# Minibinder mutations against an IS66 family transposase

The target is an IS66 family transposase from Gluconobacter, or possibly one domain of it.

Target sequence: MTACPSCGGVLRDAGTTTSETLDWVPASVRVVRINRPKCACRACGTLHQAPAPERIVVGCLATPGLIAHVLTSRYCDHLPLYRQSQMLARQGVTLARSTLADWVKAAACWLAPLRDQLMNHVCAAERVFADDTPLPILDPGRNSPSGGVLVAHAPQVL

Starting binder: GELRIPYNFWRDPDGNAFRLDLDFEFDGRRGTAVIESRRDPDDPDRWHTDIDIDAGDDPLLALLMALIAFFLAQQLQ

Computed backbone of the complex, before any changes:
């Protein structure tokens, strides 16, 4: 609007009215294309290529993020794998329940070393600290006798 | 890449409650999880678990942290 519709005069800025509204954006599944160029040495003919991204499941089509989503849906939100398969199918992605189950098994194997490290540290610490030792339950602090570090390998693109 | 999780753990002397604090470090990304779990006073096989996750604006890290925190909490019960 460049001229006043009432009189044809020049319009000036008179401020702005602002409002906000909520909208829902559904979660979705997408295809990610990974390009891995090959190069060959002109002198010796040796092929060179950057390594493929690491996966929790070897040769798996799923990124680590999709696998994490499946696992959190199953175990934190109590969404059975067959229902997850149906939900993915509604988005045009056909994945068998057995494929999802294979991802769950692979993730459990990946998580087991974290469990083992924690349980070993916790069991050793509980033997050292007798039941009469007063420890704060809600804020253990940095000086907690049961502190440690868990270490595992995770895909970099997670 | 290497996932490092500094932690602090505390358990009630009677074994009916625990707290696990996790400090996630992964590829320069950081987050924290605080797990507090308490045995149901009326059902000794049931636990009530609260998990508080702070992964900033990194929702994929938050999902991974939730999975790990939940899994570890179940192992401690």
């Amino acid at each position: 609007m460049t001229a006043c519709p009432s009189c044809g005069g020049v319009l000036r800025d008179a401020g702005t009215t602002t409002s906000e509204t909520l909208d829902w954006v559904p979660a979705s599944v997408r295809v990610v294309r990974i390009n891995r160029p090959k190069c060959a040495c002109r002198a010796c003919g040796t092929l060179h290529q950057a390594p493929a991204p690491e996966r929790i499941v070897v040769g798996c089509l799923a990124t680590p993020g999709l696998i994490a989503h499946v696992l959190t849906s199953r175990y934190c939100d109590h969404l059975p794998l067959y229902r997850q398969s149906q939900m993915l199918a509604r988005q045009g992605v056909t994945l068998a329940r057995s494929t999802l189950a294979d991802w769950v098994k692979a993730a459990a194997c990946w998580l087991a070393p974290l469990r083992d490290q924690l349980m070993n540290h916790v069991c050793a610490a509980e033997r050292v600290f007798a039941d009469d030792t007063p420890l704060p339950i809600l804020d253990p602090g940095r000086n907690s006798p049961s502190g440690g570090v868990l270490v595992a390998h995770a895909p970099q693109v997670l | 890449g290497e996932l490092r999780i500094p932690y602090n753990f505390w358990r009630d002397p009677d074994g009916n409650a625990f707290r696990l604090d996790l400090d996630f470090e992964f590829d320069g990304r950081r987050g924290t999880a605080v797990i507090e779990s308490r045995r149901d006073p009326d059902d000794p096989d049931r636990w009530h678990t609260d998990i508080d996750i702070d992964a900033g604006d990194d929702p994929l890290l938050a999902l991974l942290m939730a999975l790990i925190a939940f899994f570890l909490a179940q192992q401690l019960q």

All structures and effects reported here are computed, not measured, with each outcome resting on the score of a predicted interface.

## 1. L63D

L63, in the binder's helix, packs against target T72. With aspartate there, the design is predicted to bind better and becomes the incumbent. D63 lies against target G65, while binder L67, I68 and Q74 gain contacts with target A68, W110 and Y75, respectively. A short acidic side chain may suit the start of this target helix and let the binder settle more closely.

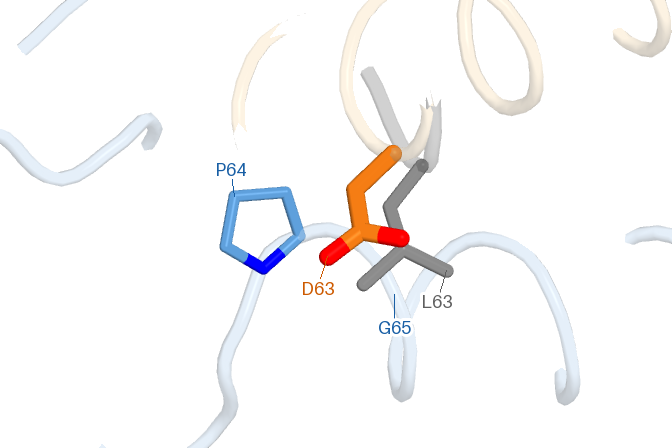
L63D near target P64 and G65, with the old side chain in gray, the new one in orange and target residues in blue. Dashes in these pictures mark polar contacts in a single prediction; the description keeps to bonds found in a majority of the models.

## 2. I68V

The binder's helical I68 rests on target W110 and L114. Valine leaves the rank essentially unchanged, and the incumbent stays. V68 reaches the same residues, so the extra carbon of isoleucine appears dispensable.

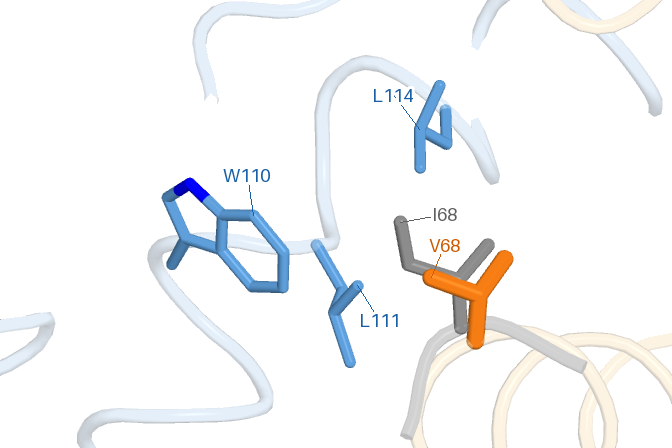
I68V with target W110, L111 and L114.

## 3. E2S and L3I

In the binder's first strand, E2 packs on target V151 and L3 forms a backbone hydrogen bond with target A152. The pair has no clear effect on predicted binding and is not kept. S2 only grazes the target, while I3 retains the bond and packs on A152. Backbone pairing probably matters more here than these side chains.

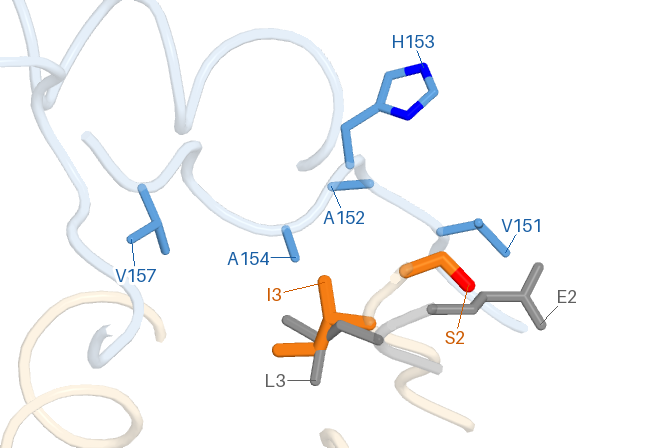
E2S and L3I beside target residues V151 to A154.

## 4. L60E and Q74S

Both mutations lie in the binder's helix, where L60 has no lasting target contact and Q74 packs on target Y75. The design is superior by the score and replaces the incumbent. E60 reaches target L158, whereas S74 makes no consistent contact. Glutamate may suit a partly exposed position better than leucine, but the two contributions cannot be separated.

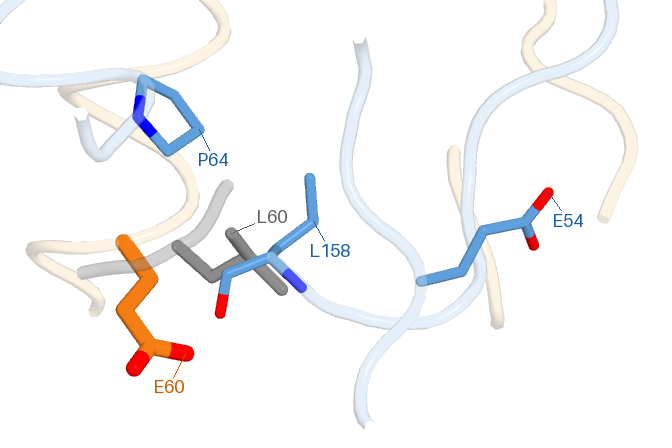
L60E with target E54, P64 and L158.

## 5. Y7L

Y7, in the binder's first strand, packs on target L118, H121 and G147 through L150. It also hydrogen-bonds to H121 and pairs with the G148 backbone. Leucine ranks about level and is not adopted. L7 loses L118, H121 and V149 but keeps the backbone bond, suggesting that the ring matters less than its many contacts imply.

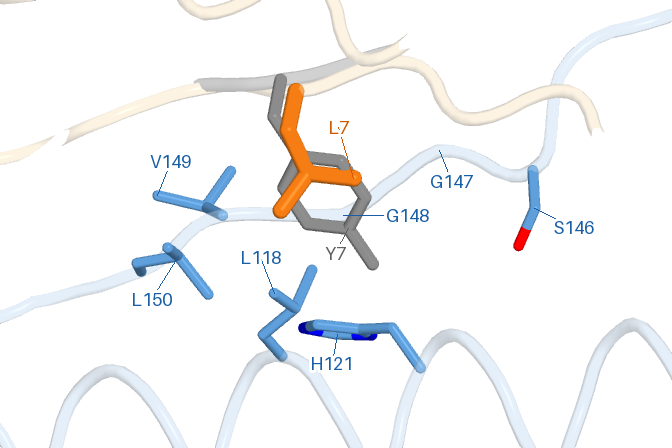
Y7L with target L118, H121 and S146 to L150.

## 6. E2M and F71Y

Binder E2 lies on target V151, and the helical F71 sits against target A108, L111 and R115. Together the mutations are predicted to strengthen binding, and both are carried forward. M2 and Y71 keep the same partners. Elsewhere, the binder's W47 backbone gains a hydrogen bond to target H78, and binder T49 and S74 meet target C76 and Y75. This broader interface may explain the gain, which cannot be assigned to either mutation alone.

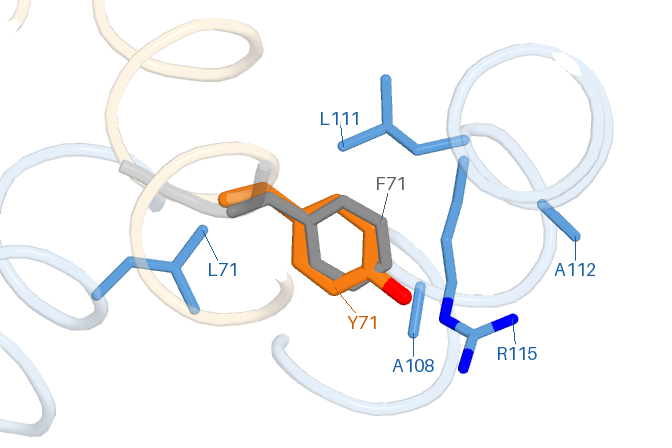
F71Y with target L71, A108, L111, A112 and R115.

## 7. F26L and S74P

F26, in the binder's second strand, packs on target A154, and the helical S74 touches target Y75. This design ranks lower and is discarded. L26 scarcely reaches A154, P74 loses Y75, and binder R46, W47 and T49 let go of target H78 and C76. Proline may distort the helix, although this design alone cannot exclude a cost from the smaller L26.

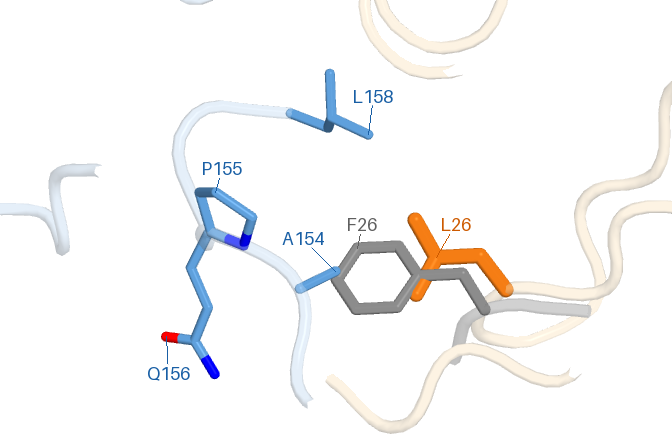
F26L near target A154, P155, Q156 and L158.

## 8. L61Q and L67Y

In the binder's helix, L61 brushes target L158, while L67 packs on target P64, I67 and A68. The combination is expected to hurt binding, so the incumbent stands. Q61 has no stable contact, and Y67 moves to target L71, Y75, A107 and L111. The binder again loses its contacts with H78 and C76. The larger ring may reposition the helix, but an effect of Q61 is also possible.

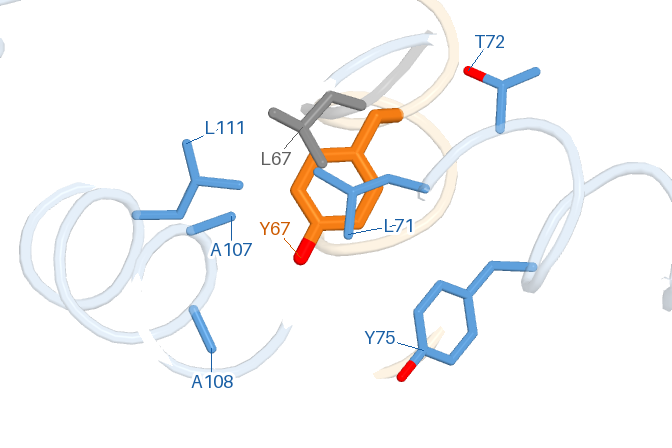
L67Y with target L71, T72, Y75, A107, A108 and L111.

## 9. F70V

The binder's helical F70 lies against target T72 and C76. Valine is predicted to bind better and enters the incumbent. V70 packs on target L71 and T72, and binder L67 regains an earlier contact with target L71. The smaller side chain probably lets the two helices fit together more snugly.

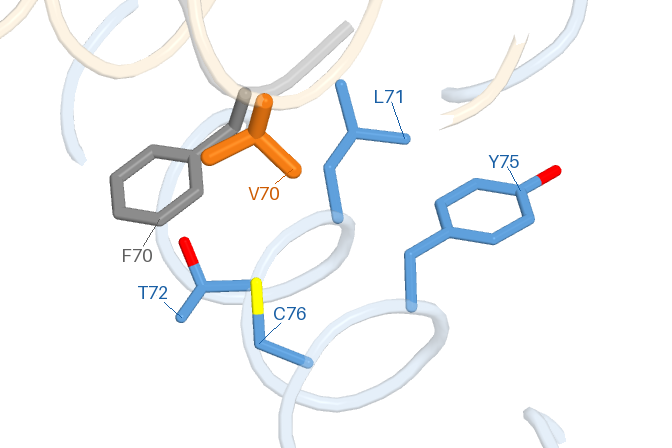
F70V with target L71, T72, Y75 and C76.

## 10. R46Y

R46, in a binder loop, packs on target H78. The score hardly distinguishes tyrosine from arginine, and R46 is retained. Y46 also rests on H78, so this contact does not seem to need a positive charge.

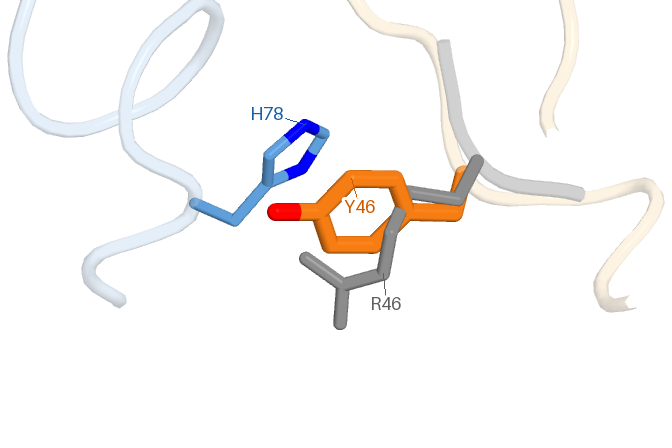
R46Y beside target H78.

## 11. L72F

L72, in the binder's helix, contacts target R115 and L118. Phenylalanine is neutral by the score and is not taken up. F72 additionally reaches target L114 and L150, but binder L67, I68 and V70 each lose a contact. These changes may offset one another.

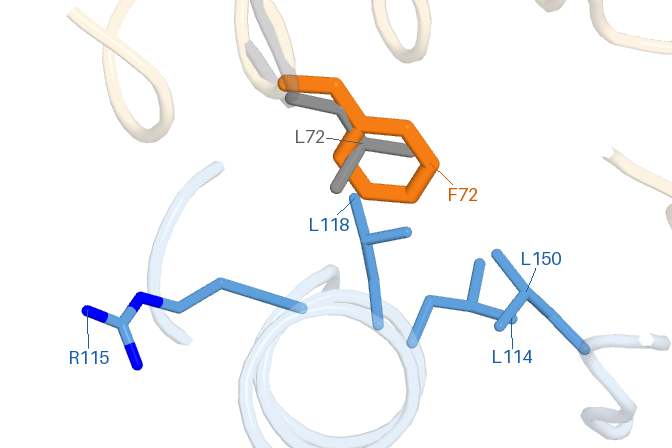
L72F with target L114, R115, L118 and L150.

## 12. R4L and R46W

Binder R4 packs on target V149 from the first strand, and R46 meets target H78. The double mutant ranks alongside the incumbent, which remains in place. L4 spans V149 and V151, and W46 stays on H78. Hydrophobic replacements seem tolerated here without offering an advantage.

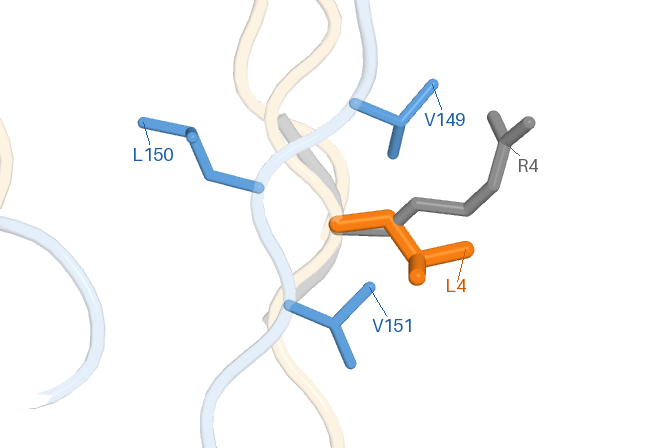
R4L with target V149, L150 and V151.

## 13. F26W

In the incumbent, the strand residue F26 touches target A154 and L158. Tryptophan neither raises nor lowers the rank appreciably, so phenylalanine stays. W26 keeps L158 but leaves A154, suggesting that a larger ring finds no better fit.

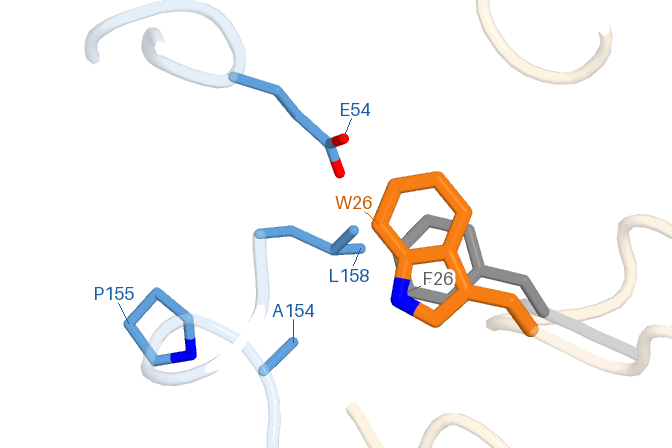
F26W with target E54, A154, P155 and L158.

## 14. P6I and Y7Q

Binder P6 packs on target V149, and Y7 links the target's G147 to L150 strand with its L118 and H121. Predicted binding is about the same, and neither mutation is kept. The pose shifts, however: I6 meets target A130, while Q7 hydrogen-bonds to the backbones of target A130 and L114. The first strand loses its pairing with target L150, A152 and A154. The similar rank therefore describes a different arrangement and is weak evidence of tolerance in the original one.

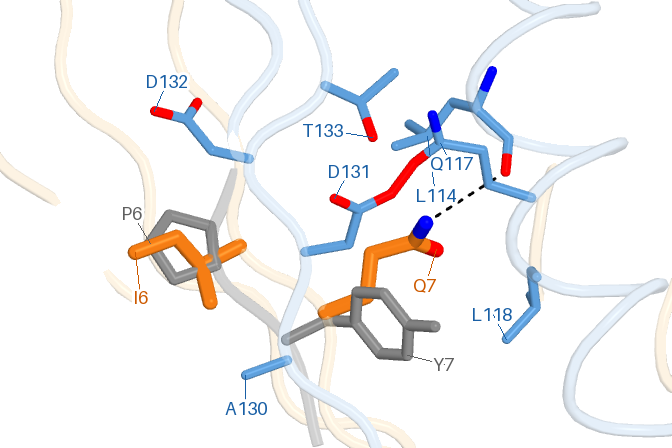
P6I and Y7Q with target L114, Q117, L118 and A130 to T133.

## 15. R4S and S74T

Binder R4 rests on target V149, and S74 on target Y75. This design is comparable to the incumbent by the score and does not replace it. S4 makes only glancing contact with V149 and L150, while T74 preserves the Y75 contact. Position 4 appears to depend little on side-chain length.

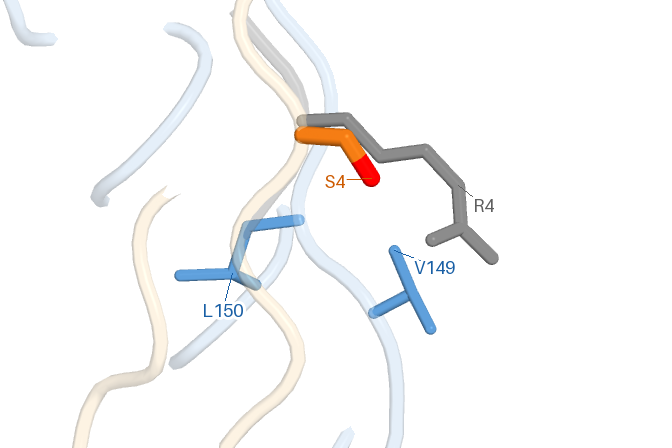
R4S beside target V149 and L150.

## 16. R29K

R29, in the binder's third strand, packs on target L158 and hydrogen-bonds to its backbone. Lysine makes little difference to the rank and is not retained. K29 has no persistent target contact, so this interaction at the end of the target chain probably contributes little.

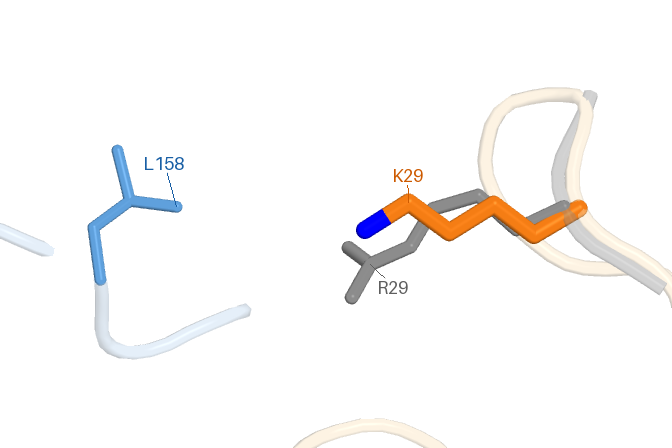
R29K near target L158.

## 17. L76F

L76, near the end of the binder's helix, packs on target L118. Phenylalanine is expected neither to help nor to hurt, and the incumbent is unchanged. F76 extends to target M119 and V122, while binder V70 loses target T72. The wider coverage apparently brings no net gain.

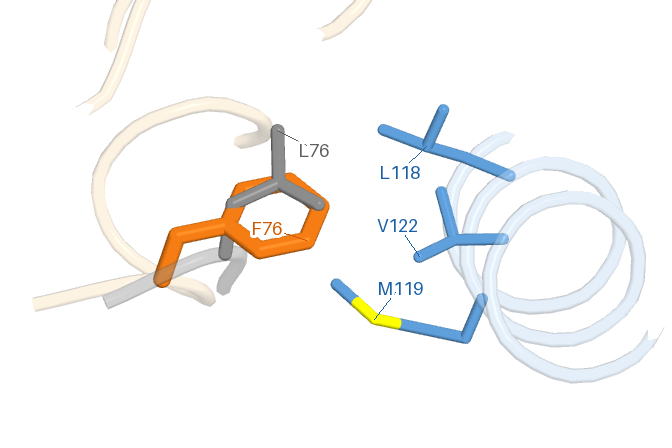
L76F with target L118, M119 and V122.

## 18. S74P

Binder S74, which touches target Y75, is here mutated alone. Proline is predicted to weaken binding and is rejected. P74 loses Y75, and binder R46, W47 and T49 lose target H78 and C76, as in design 7. Proline lacks the amide hydrogen needed for helical hydrogen bonding, so distortion of the helix is a likely cause. It could also account for the earlier result without any cost from F26L.

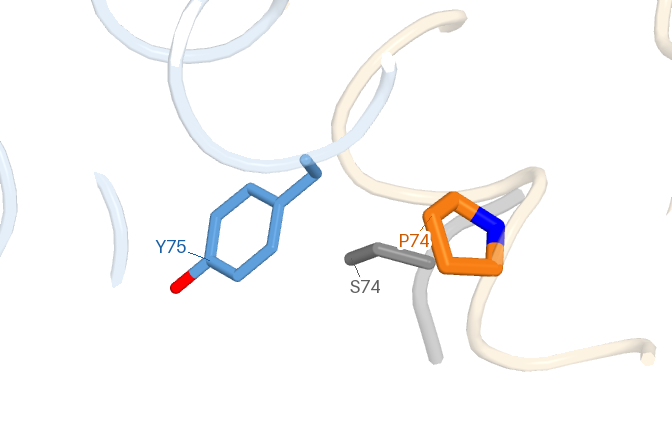
S74P beside target Y75.

## What the predictions favor

The best binder is design 9, carrying E2M, L60E, L63D, F70V, F71Y and Q74S. It ranks far higher than the start, and its interface is predicted with confidence.

Final binder: GMLRIPYNFWRDPDGNAFRLDLDFEFDGRRGTAVIESRRDPDDPDRWHTDIDIDAGDDPELADLMALIAVYLASQLQ

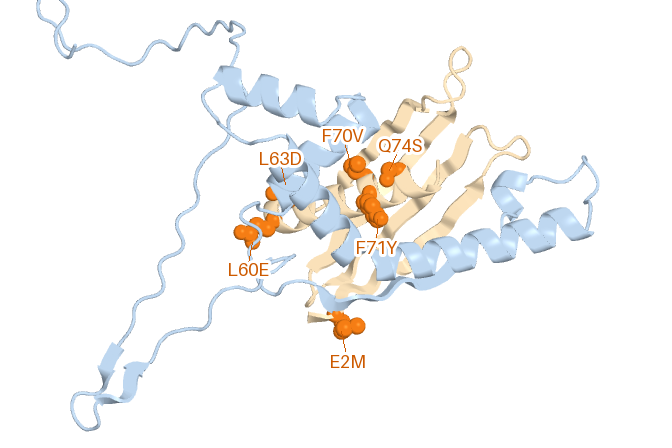
The final complex, with the target in pale blue, the binder in pale orange and side chains that differ from the start as orange spheres.

In the modelled complex, the binder's first strand pairs with target S146, G148, L150, A152 and A154. Side chains at binder positions 2, 3, 4 and 7 can vary, although changing 6 and 7 together shifts the pose. Binder F9 packs on target V122 and R11 forms a salt bridge with target E126, but neither is tested by mutation.

The binder's helix covers target L71, W110, L111, L114, R115 and L118. The predictions favor aspartate over leucine at binder position 63 and valine over phenylalanine at 70. The best design combines these with aliphatic residues at 64, 67 and 68 and an aromatic ring at 71. M2, E60, Y71 and S74 are supported only as members of pairs. Larger rings at 26, 72 or 76 bring no predicted benefit.

The predictions argue against proline at binder position 74, where a small polar residue fits, and against combining L61Q with L67Y. Every design that ranks lower loses the contacts of binder residues 46, 47 and 49 with target H78 and C76, so that patch appears worth preserving.